# Peptide deformylase and a three-helix minibinder: questions and answers on the interface

Target, bacterial peptide deformylase: MTTYKSSQDWIAGIASQGVVTIGDPRLKAPTAAVDVIGEVEALLDEMVARLRALNGAGLAAPQIGASVKAVVVEVRKTDVFPDRPEHPLTQMVNPVILRHSEELVTDWEGCFSVPGLMGLVPRHQHIQVSYLDESGNTVTNDFHGYAARVVQHEVDHLAGVEFLNRMPSMDSITTVANYLTHHRP

Starting design, a 65-residue minibinder: GKSEKEARQQAGIVLQRVAAEEPGMDAEEKIDLLESTFEMIMESEDDPSVDELVARVKARMEAEA

A model of the two together, with the target as the first chain:
């Protein structure tokens, strides 16, 4: 039996991984661009380890108390989310969204920094992003669909923006328990 | 001077800082800034800091407005 089968497992994971949650001023603190990639190597390794322990799709440095422009994305299928389209580990330093589609897709989002809650958020279906990878190479890459949603969610954290700020209204706000029972496809 | 890799890293940082202050930049402007900053760094003999590069890019943008 896997360990993350309920909303209670998610909340326990948040606490055990030291995730910074809404109301803590560190989520709104200015983030610094990284001048030297080697200075964030250990941070990136820690972010990946915590992301995997949380069974999450993405994590931003402010969510573990580091005020720098770094995010990690890795979409894996889990028992809770068996239908997620997979996306390989992608580590992004100093990301900038260069362009985005006009097309928006509205779908459910949850966040480790907003424990126990989910809501419907419109995101651009396609984005193009410039960033440094973990080896210090400048990369321009395109993301579509769910991966694009995750990247936009994580890049928002670098500006102190949470998914709650992107919801058009609070009408869709729900507990993770009610999401799993009533809204998960 | 700087290697191609270092110049591209610095151009990305300059883009990050300028785009944060100019939220109205469109995709063509961001891409043009990234490439022109890279070329500026590769052609520089004075090894400017990121702060100096940001200032030069901002001055160029103001002159072109």
């Amino acid at each position: 039996m896997t360990t993350y089968k309920s909303s209670q497992d998610w909340i326990a994971g948040i606490a055990s991984q030291g995730v910074v949650t809404i109301g803590d001023p560190r989520l709104k603190a200015p983030t610094a661009a990284v001048d030297v990639i080697g200075e964030v190597e250990a941070l990136l390794d820690e972010m990946v380890a915590r992301l995997r322990a949380l069974n999450g799709a993405g994590l931003a440095a402010p969510q573990i108390g580091a005020s720098v422009k770094a995010v990690v994305v890795e979409v894996r299928k889990t028992d809770v989310f068996p239908d997620r389209p997979e996306h390989p580990l992608t580590q992004m330093v100093n990301p900038v969204i260069l362009r985005h589609s006009e097309e928006l897709v509205t779908d459910w989002e949850g966040c480790f920094s907003v424990p126990g809650l989910m809501g419907l958020v419109p995101r651009h279906q396609h984005i193009q992003v410039s960033y440094l990878d973990e080896s210090g190479n400048t990369v321009t890459n395109d993301f579509h669909g769910y991966a694009a949603r995750v990247v936009q969610h994580e890049v928002d954290h670098l500006a102190g923006v949470e998914f709650l700020n992107r919801m058009p209204s609070m009408d869709s706000i729900t507990t993770v328990a009610n999401y799993l029972t009533h809204h998960r496809p | 001077g700087k290697s191609e890799k270092e110049a591209r890293q610095q151009a990305g940082i300059v883009l990050q800082r300028v785009a944060a202050e100019e939220p109205g930049m469109d995709a063509e402007e961001k891409i043009d800034l990234l490439e022109s900053t890279f070329e500026m760094i590769m052609e520089s003999e004075d090894d400017p800091s990121v702060d100096e590069l940001v200032a030069r890019v901002k001055a160029r943008m103001e002159a072109e407005a």

Every structure and every binding outcome described here is computed; none has been measured.

## Helix 1 beside K69

Problem: The first round makes K2L + A20D on the starting design. K2 sits in the loop before helix 1 and A20 sits on helix 1, and neither has a steady contact with the target. Does the K2L + A20D variant still hold onto the target as well as before, by prediction?

Solution: Yes, and even better: the model expects tighter binding, and both edits are carried forward as the current lead. D20 now forms a salt bridge with the target's K69, while L2 still touches nothing steadily. The likely reason is charge, since an acid has been placed beside a target lysine. The two edits came together, though, so the share owed to each is unknown.

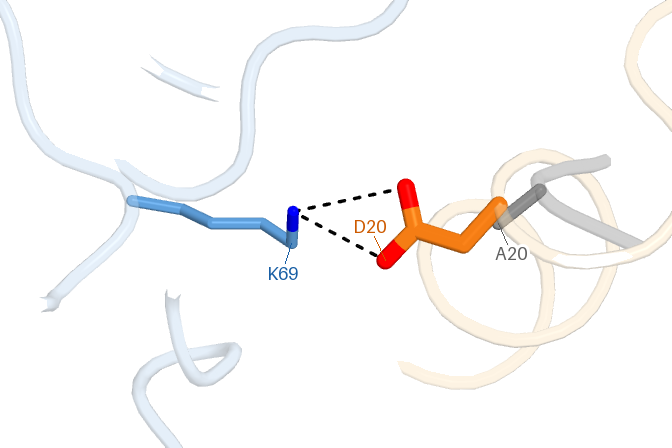
A20D on the binder, with the old side chain in gray, the new one in orange and the target's K69 in blue. The close-ups each come from a single predicted structure, whose polar contacts are dashed; the text counts only contacts that most of the models share.

## Helix 1 along S135 and G136

Problem: This round tries K5L + I13K, both on helix 1. In the current lead, the side chain of K5 hydrogen-bonds to the backbone of the target's S135 and lies against G136. I13 rests on the target's D35. Can you please tell me, is the K5L + I13K variant predicted to be better, worse, or the same as the current lead for binding the target?

Solution: Worse, and by a wide margin in the prediction, so the current lead stays. The model no longer settles on a trustworthy placement for the binder, which means no new contacts can be read. One plausible factor is polarity: leucine's side chain cannot make the hydrogen bond that K5 makes to S135. The round does not separate that loss from the effect of I13K.

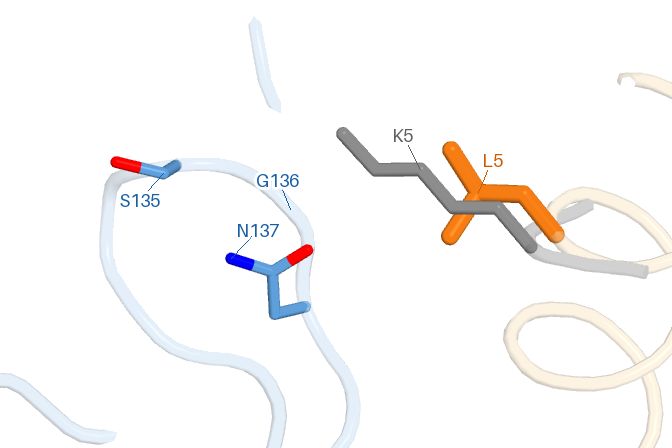
K5L, laid onto the earlier design's pose, near the target's S135, G136 and N137.

Problem: Next comes Q9Y + K30E. Q9, on helix 1, rests on the target's L132 and uses its side chain to hydrogen-bond to the backbone of G136. K30, on helix 2, does something similar elsewhere: its side chain bonds to the backbone of I97 and lies along L98. Classify the predicted effect of Q9Y + K30E on binding to the target as increased, decreased, or unchanged.

Solution: Decreased, and strongly so by prediction; the current lead is kept. The binder has no reliable computed position on the target, so what Y9 and E30 would touch is unknown. Tyrosine is much bulkier than glutamine and may not fit where Q9 sits, but K30E changes a second contact at the same time, and the blame cannot be divided.

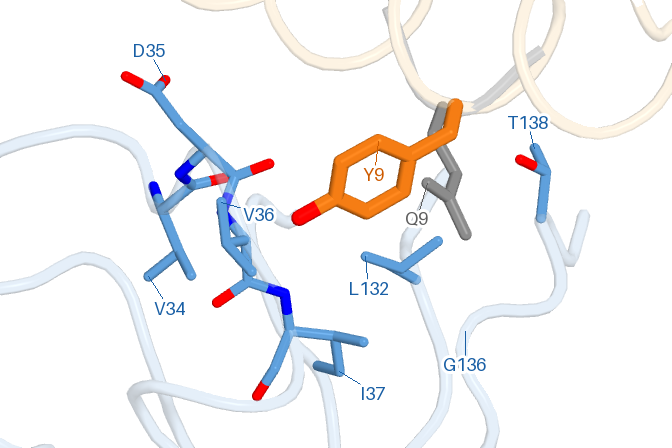
Q9Y, laid onto the earlier design's pose, near the target's D35, L132, G136 and T138.

Problem: K5E + Q9E puts an acid at two neighboring contact positions on helix 1. As before, K5 reaches the backbone of the target's S135 and Q9 reaches the backbone of G136, with L132 beneath Q9. Describe the change in predicted affinity resulting from K5E + Q9E.

Solution: Predicted affinity falls steeply, and the current lead does not change. The model again gives no dependable placement from which to read contacts. Both edits swap a side chain that bonds to the target's backbone for a negatively charged one, so the likely cost is the loss of one or both of those bonds. Which edit matters more stays open.

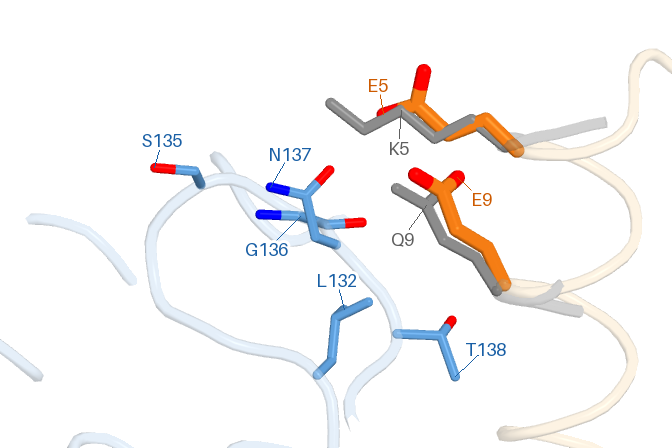
K5E and Q9E, laid onto the earlier design's pose, near the target's L132, S135 and G136.

## Helix 2 across I97 to R99

Problem: This round moves to helix 2 with A27E + K30L. A27 is a small residue resting against the target's R99. K30 hydrogen-bonds through its side chain to the backbone of I97 and lies along L98. Is the A27E + K30L variant predicted to strengthen or weaken binding to the target?

Solution: Predicted to weaken it, by a large amount, so neither edit is kept. On charge alone, E27 might look suited to R99, yet the complex is no longer modelled with any certainty. A reasonable inference is that K30L hurts, because leucine's side chain has no polar group to replace the bond to I97. A27E could also contribute, and this pair cannot tell them apart.

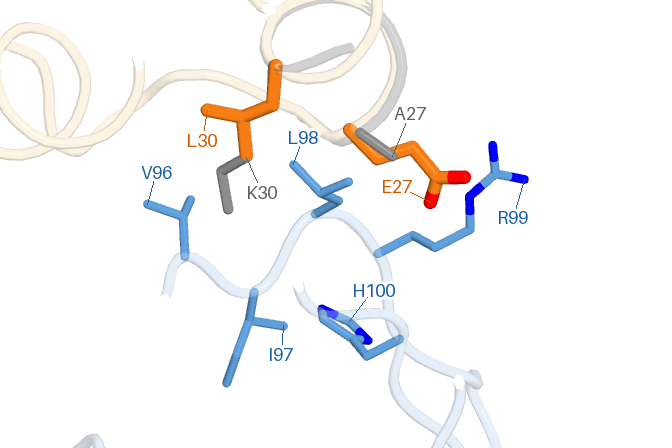
A27E and K30L on helix 2, near the target's I97, L98 and R99.

Problem: A19F + K30R spans both helices. A19, on helix 1, makes only slight contact with the target's V96. K30 keeps its side-chain bond to the backbone of I97 and its contact with L98. Would A19F + K30R disrupt binding to the target, according to the model?

Solution: Yes, predicted binding is badly disrupted, and the current lead stands. No firm placement comes out of the computation, so the new contacts are unknown. Arginine keeps the positive charge of lysine, so charge at position 30 is not an obvious culprit. Size may be: phenylalanine is far larger than the alanine it replaces beside V96. That remains a guess while the edits are paired.

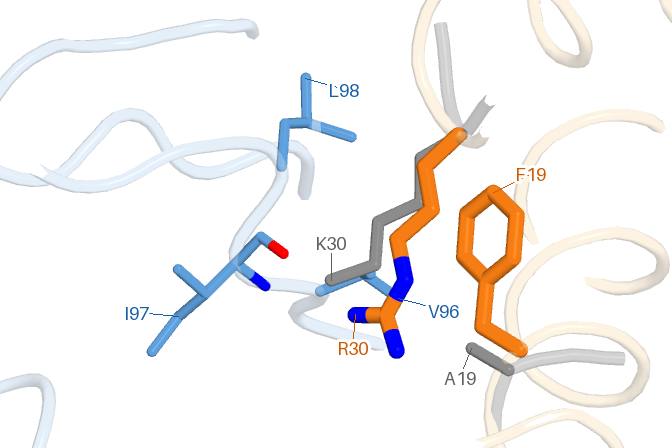
A19F and K30R, laid onto the earlier design's pose, near the target's V96, I97 and L98.

Problem: A27K + L34A edits helix 2 twice. A27 rests against the target's R99, and L34, further along the helix, has a faint contact with S130. Does the A27K + L34A variant still hold onto the target as well as before in the prediction?

Solution: No, it is expected to hold on far less well, and the current lead remains. The computed position of the binder is too uncertain to yield contacts. K27 would bring a long side chain to a spot where alanine sat, and A27E did the same in an earlier round with an equally poor result, so crowding is a possible shared cause. Here too a partner edit, L34A, clouds the picture.

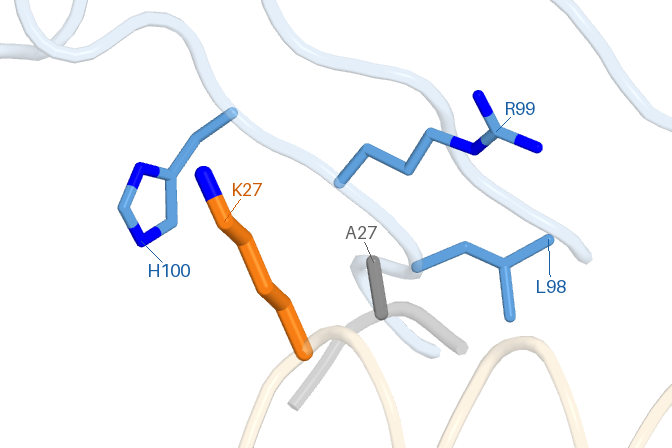
A27K on helix 2, near the target's L98, R99 and H100.

## Helix 1 near V96 and N94

Problem: R8K + L15A returns to helix 1. R8 has a light contact with the target's T138, and L15 rests on V96. Can you please tell me, is the R8K + L15A variant better, worse, or the same as the current lead for predicted binding to the target?

Solution: Worse, and far worse by prediction; the edits are dropped. The model cannot place the variant with confidence. Alanine offers much less greasy surface than leucine, so weaker contact with V96 is the likelier explanation, with R8K a milder change that keeps the charge. The round does not test either edit alone.

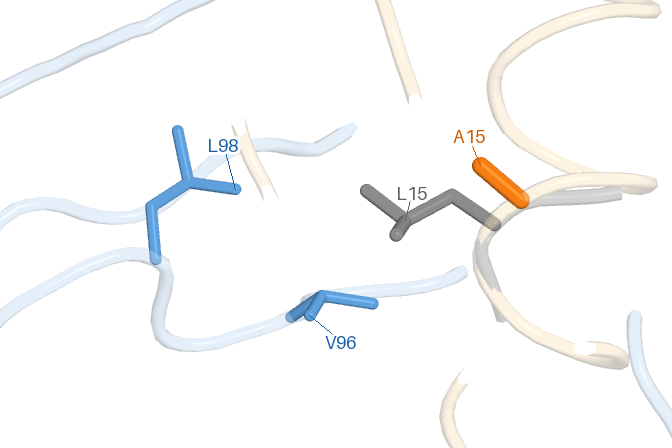
L15A, laid onto the earlier design's pose, near the target's V96 and L98.

Problem: Q16A is a single edit on helix 1. Q16 lies against the target's K69 and V96, and its side chain hydrogen-bonds to the backbone of P95. Classify the predicted effect of Q16A on binding to the target as increased, decreased, or unchanged.

Solution: Increased, and clearly so by prediction, which makes Q16A part of the current lead. A16 now rests on the target's N94, and the binder's R17 gains contact with A33. The side-chain bond from Q16 to P95 goes, and so does the one from K5 to S135. A count of polar bonds would not foretell this gain. Perhaps a smaller residue simply fits better here, but the contacts do not prove it.

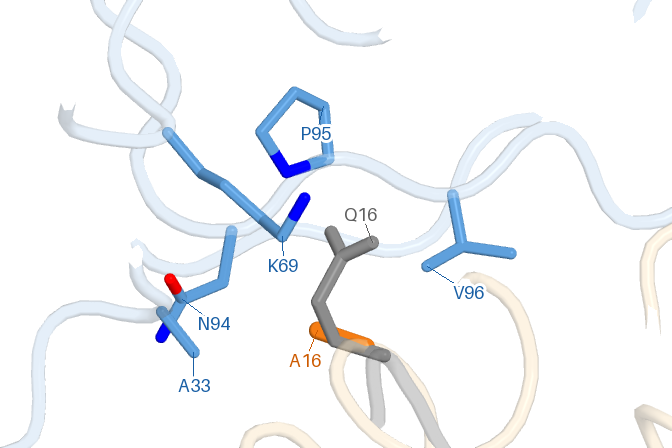
Q16A on helix 1, near the target's A33, K69, N94, P95 and V96.

## Q9, K30 and their neighbors

Problem: Q9R tests position 9 of helix 1 alone. In the current lead, Q9 still rests on the target's L132 and bonds through its side chain to the backbone of G136. Describe the change in predicted affinity resulting from Q9R.

Solution: Predicted affinity falls, though the binder keeps a readable position, and the current lead is unchanged. R9 stays on L132 but now bonds to the backbone of D35 instead of G136. Elsewhere the binder gains contacts: the backbone of R8 bonds to T138, D20 touches K69 and I31 touches L98. These do not make up the difference. The lost bond to G136 is the plainest candidate for the cost.

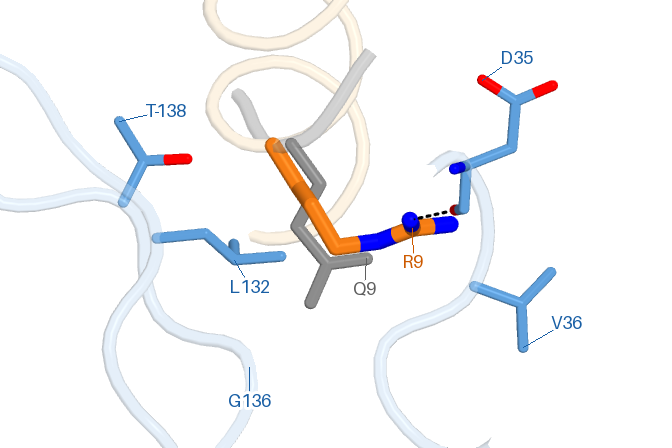
Q9R on helix 1, near the target's D35, L132, G136 and T138.

Problem: K30F is another single edit, this time on helix 2. K30 lies along the target's V96 and L98, and its side chain bonds to the backbone of I97. Is the K30F variant predicted to strengthen or weaken binding to the target?

Solution: Predicted to weaken it severely, and the current lead holds. No reliable placement is left, so F30's contacts cannot be described. Because nothing else changes, the loss belongs to this edit. Phenylalanine could still offer greasy surface to V96 and L98, but its side chain cannot hydrogen-bond to I97, and that is the probable weakness.

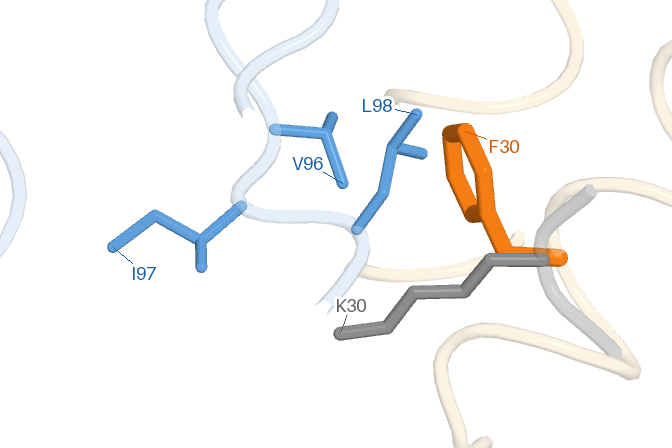
K30F, laid onto the earlier design's pose, near the target's V96, I97 and L98.

Problem: K5S + Q9I alters the first stretch of helix 1. K5 has only light contact with the target's S135, G136 and N137 in the current lead, while Q9 rests on L132 and bonds to the backbone of G136. Would K5S + Q9I disrupt binding to the target, by prediction?

Solution: Yes, the model expects binding to be heavily disrupted, so both edits are set aside. It finds no position it can trust. Isoleucine could suit L132, but its side chain cannot bond to G136, which may be what costs the design. K5S also shortens a neighboring side chain, and its part in the loss is not isolated.

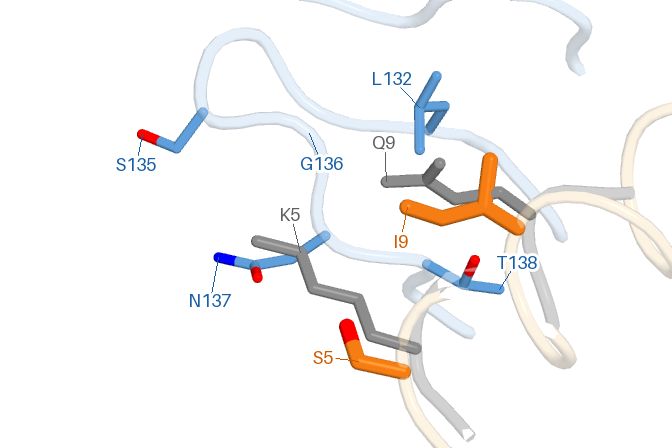
K5S and Q9I on helix 1, near the target's L132, S135 and G136.

Problem: I13T + A27G changes one residue on each of the two contacting helices. I13, on helix 1, rests on the target's D35. A27, on helix 2, rests on R99. Does the I13T + A27G variant still hold onto the target as well as before in the model's view?

Solution: No, it is predicted to hold on less well, and the current lead stays. T13 keeps its contact with D35 and adds a hydrogen bond to N94, and R17 forms a salt bridge with D35. The backbones of R8 and Q9 both bond to T138. Against this, Q9 loses its side-chain bond to G136 and G27 has only a slight contact with L98 and R99. Those losses may outweigh the gains, but the two edits cannot be separated.

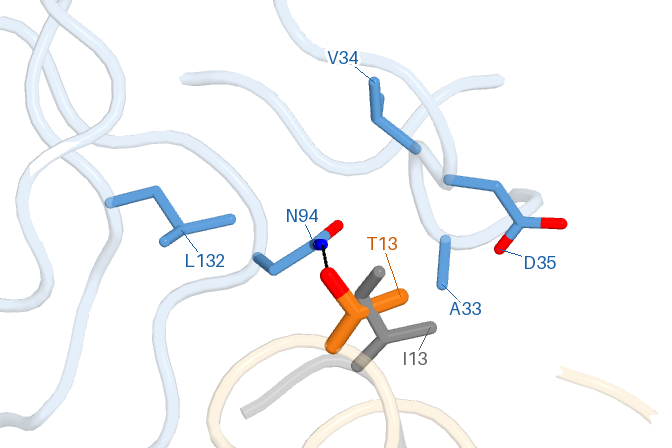
I13T on helix 1, near the target's D35, N94 and L132.

## The N94 side of helix 1, and positions off the interface

Problem: L15F + A16R enlarges two adjacent residues of helix 1. L15 rests on the target's V96, and A16 rests on N94. Can you please tell me, is the L15F + A16R variant better, worse, or the same as the current lead for predicted binding?

Solution: Worse, with a large predicted loss, and the current lead is retained. The variant has no dependable computed position. Both new side chains are bulkier than the old ones, so crowding against the target is a fair inference. Whether F15 or R16 does the greater harm is not resolved.

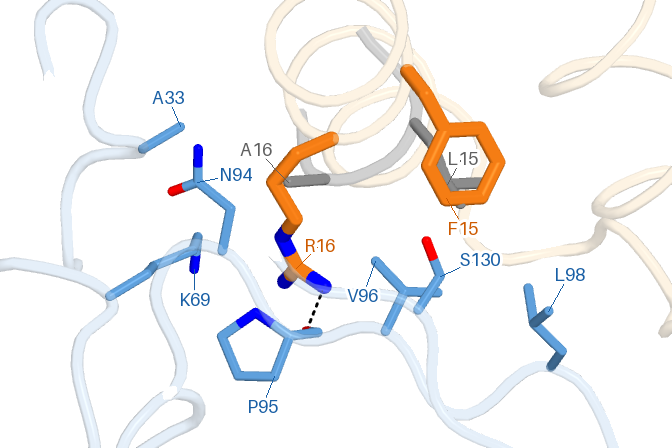
L15F and A16R on helix 1, near the target's K69, N94 and V96.

Problem: A19S + K58L pairs a contact residue with a distant one. A19, on helix 1, rests on the target's V96. K58, on helix 3, has no steady contact with the target. Classify the predicted effect of A19S + K58L on binding to the target as increased, decreased, or unchanged.

Solution: Increased, by prediction, and both edits join the current lead. S19 touches V96 only lightly, and L58 stays clear of the target. Elsewhere, the side chain of K5 regains its bond to the backbone of S135. Why these edits would bring that back is not evident from the contacts, and neither edit can claim the gain alone. Serine is at least still small, like the alanine before it.

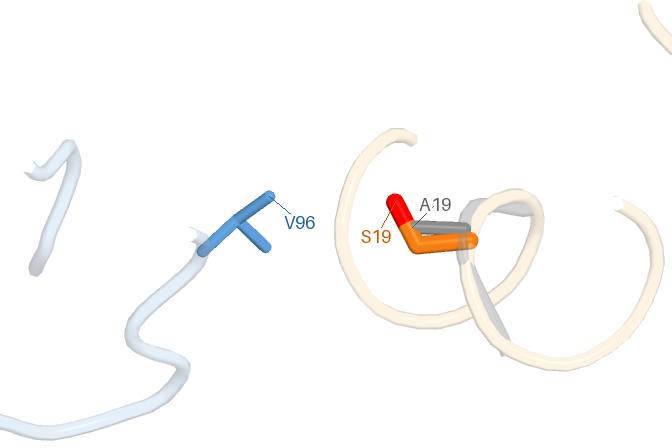
A19S on helix 1, near the target's V96.

Problem: S3T + Q9R combines a loop edit with one on helix 1. S3 has no steady contact with the target. Q9 rests on L132 and bonds through its side chain to the backbone of G136. Describe the change in predicted affinity resulting from S3T + Q9R.

Solution: Predicted affinity falls, and the current lead is kept. R9 stays on L132 and bonds to the backbone of D35 rather than G136, as it did when Q9R was tried alone. K5 also loses its bond to S135 and its contact with G136, while T3 touches nothing steadily. Losing polar contacts at S135 and G136 probably explains the drop, with S3T's share untested.

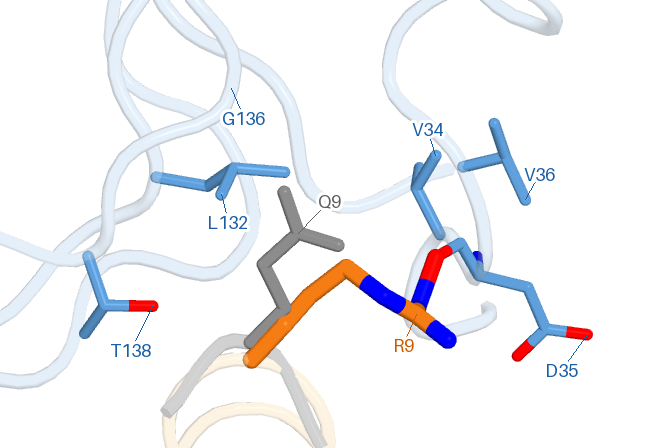
Q9R on helix 1, near the target's D35, L132 and G136.

Problem: D20K is a single edit on helix 1. D20 forms a salt bridge with the target's K69. Is the D20K variant predicted to strengthen or weaken binding to the target?

Solution: Predicted to weaken it drastically, so D20 stays in the current lead. The model cannot fix the binder's place on the target. The edit stands alone, so the loss is its own, and charge offers a simple reason: a lysine facing K69 replaces an attraction with a repulsion.

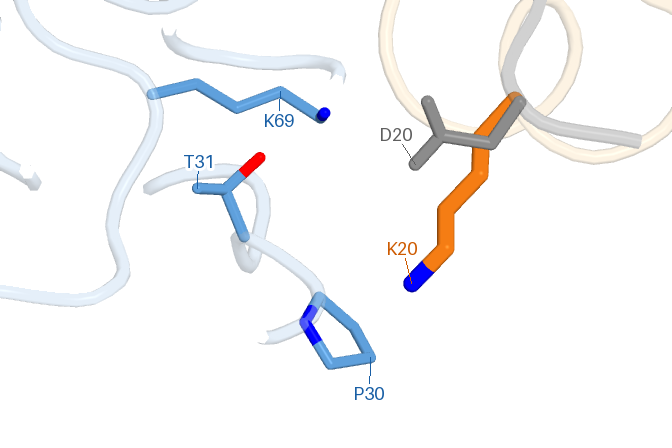
D20K on helix 1, near the target's P30, T31 and K69.

Problem: S49T falls in a loop away from the interface, where S49 has no steady contact with the target. Would S49T disrupt binding to the target, as far as the model can tell?

Solution: No, predicted binding looks undisturbed, at about the same level as the current lead, which is left as it is. T49 also has no steady contact. A small change between two similar polar residues, out of the target's reach, gives little reason to expect an effect.

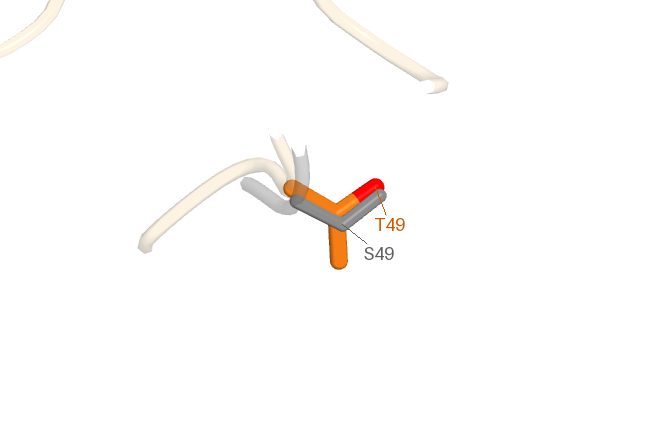
S49T in its loop, with no target residue close enough to be drawn.

The overall best is therefore the design that carries K2L + A20D + Q16A + A19S + K58L. It is predicted to bind far better than the starting design.

Final design: GLSEKEARQQAGIVLARVSDEEPGMDAEEKIDLLESTFEMIMESEDDPSVDELVARVLARMEAEA

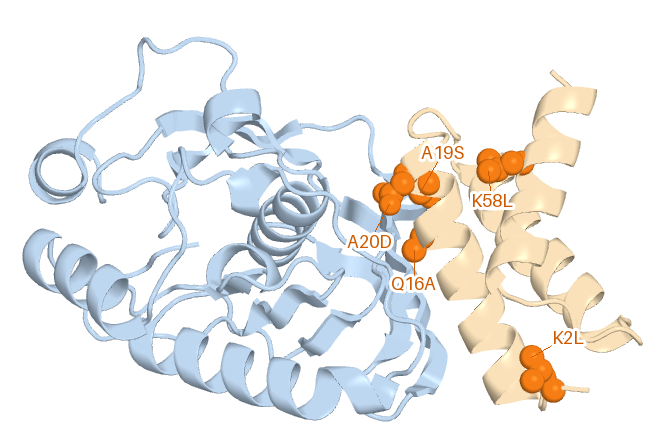
The whole final complex, with the target in pale blue, the binder in pale orange and the side chains that differ from the start as orange spheres.

## What this target wants from a binder

The predictions favor polar side chains that reach the target's exposed backbone. K30 is the clearest case: K30F fails alone, and the glutamate, leucine and arginine variants fail in pairs. Q9 is similar. Arginine there is worse even by itself, and tyrosine, glutamate and isoleucine do badly alongside other edits. Lysine at position 5 also looks worth keeping, though each of its replacements was tested with a partner.

Beside K69, the predictions favor an acid. D20K isolates the harm of a positive charge there, while the gain from A20D was shared with K2L.

Near N94 and V96, small residues do well. Alanine at position 16 is better than glutamine on its own evidence, and arginine there fails alongside L15F. Position 19 accepts serine in a winning pair, while phenylalanine appears in a losing one. L15 seems to suit V96 as it is, since both a smaller and a larger replacement sit in failed pairs. A27 likewise looks best left as alanine beside R99, and I13 best left as isoleucine beside D35, but no single edit confirms either.

What to avoid, then, is bulk at positions 16 and 19, positive charge facing K69, and giving up the side-chain bonds to G136 and I97 for greasy contact or for new bonds elsewhere. Away from the interface, S49T changes little, and the separate effects of K2L and K58L remain unknown.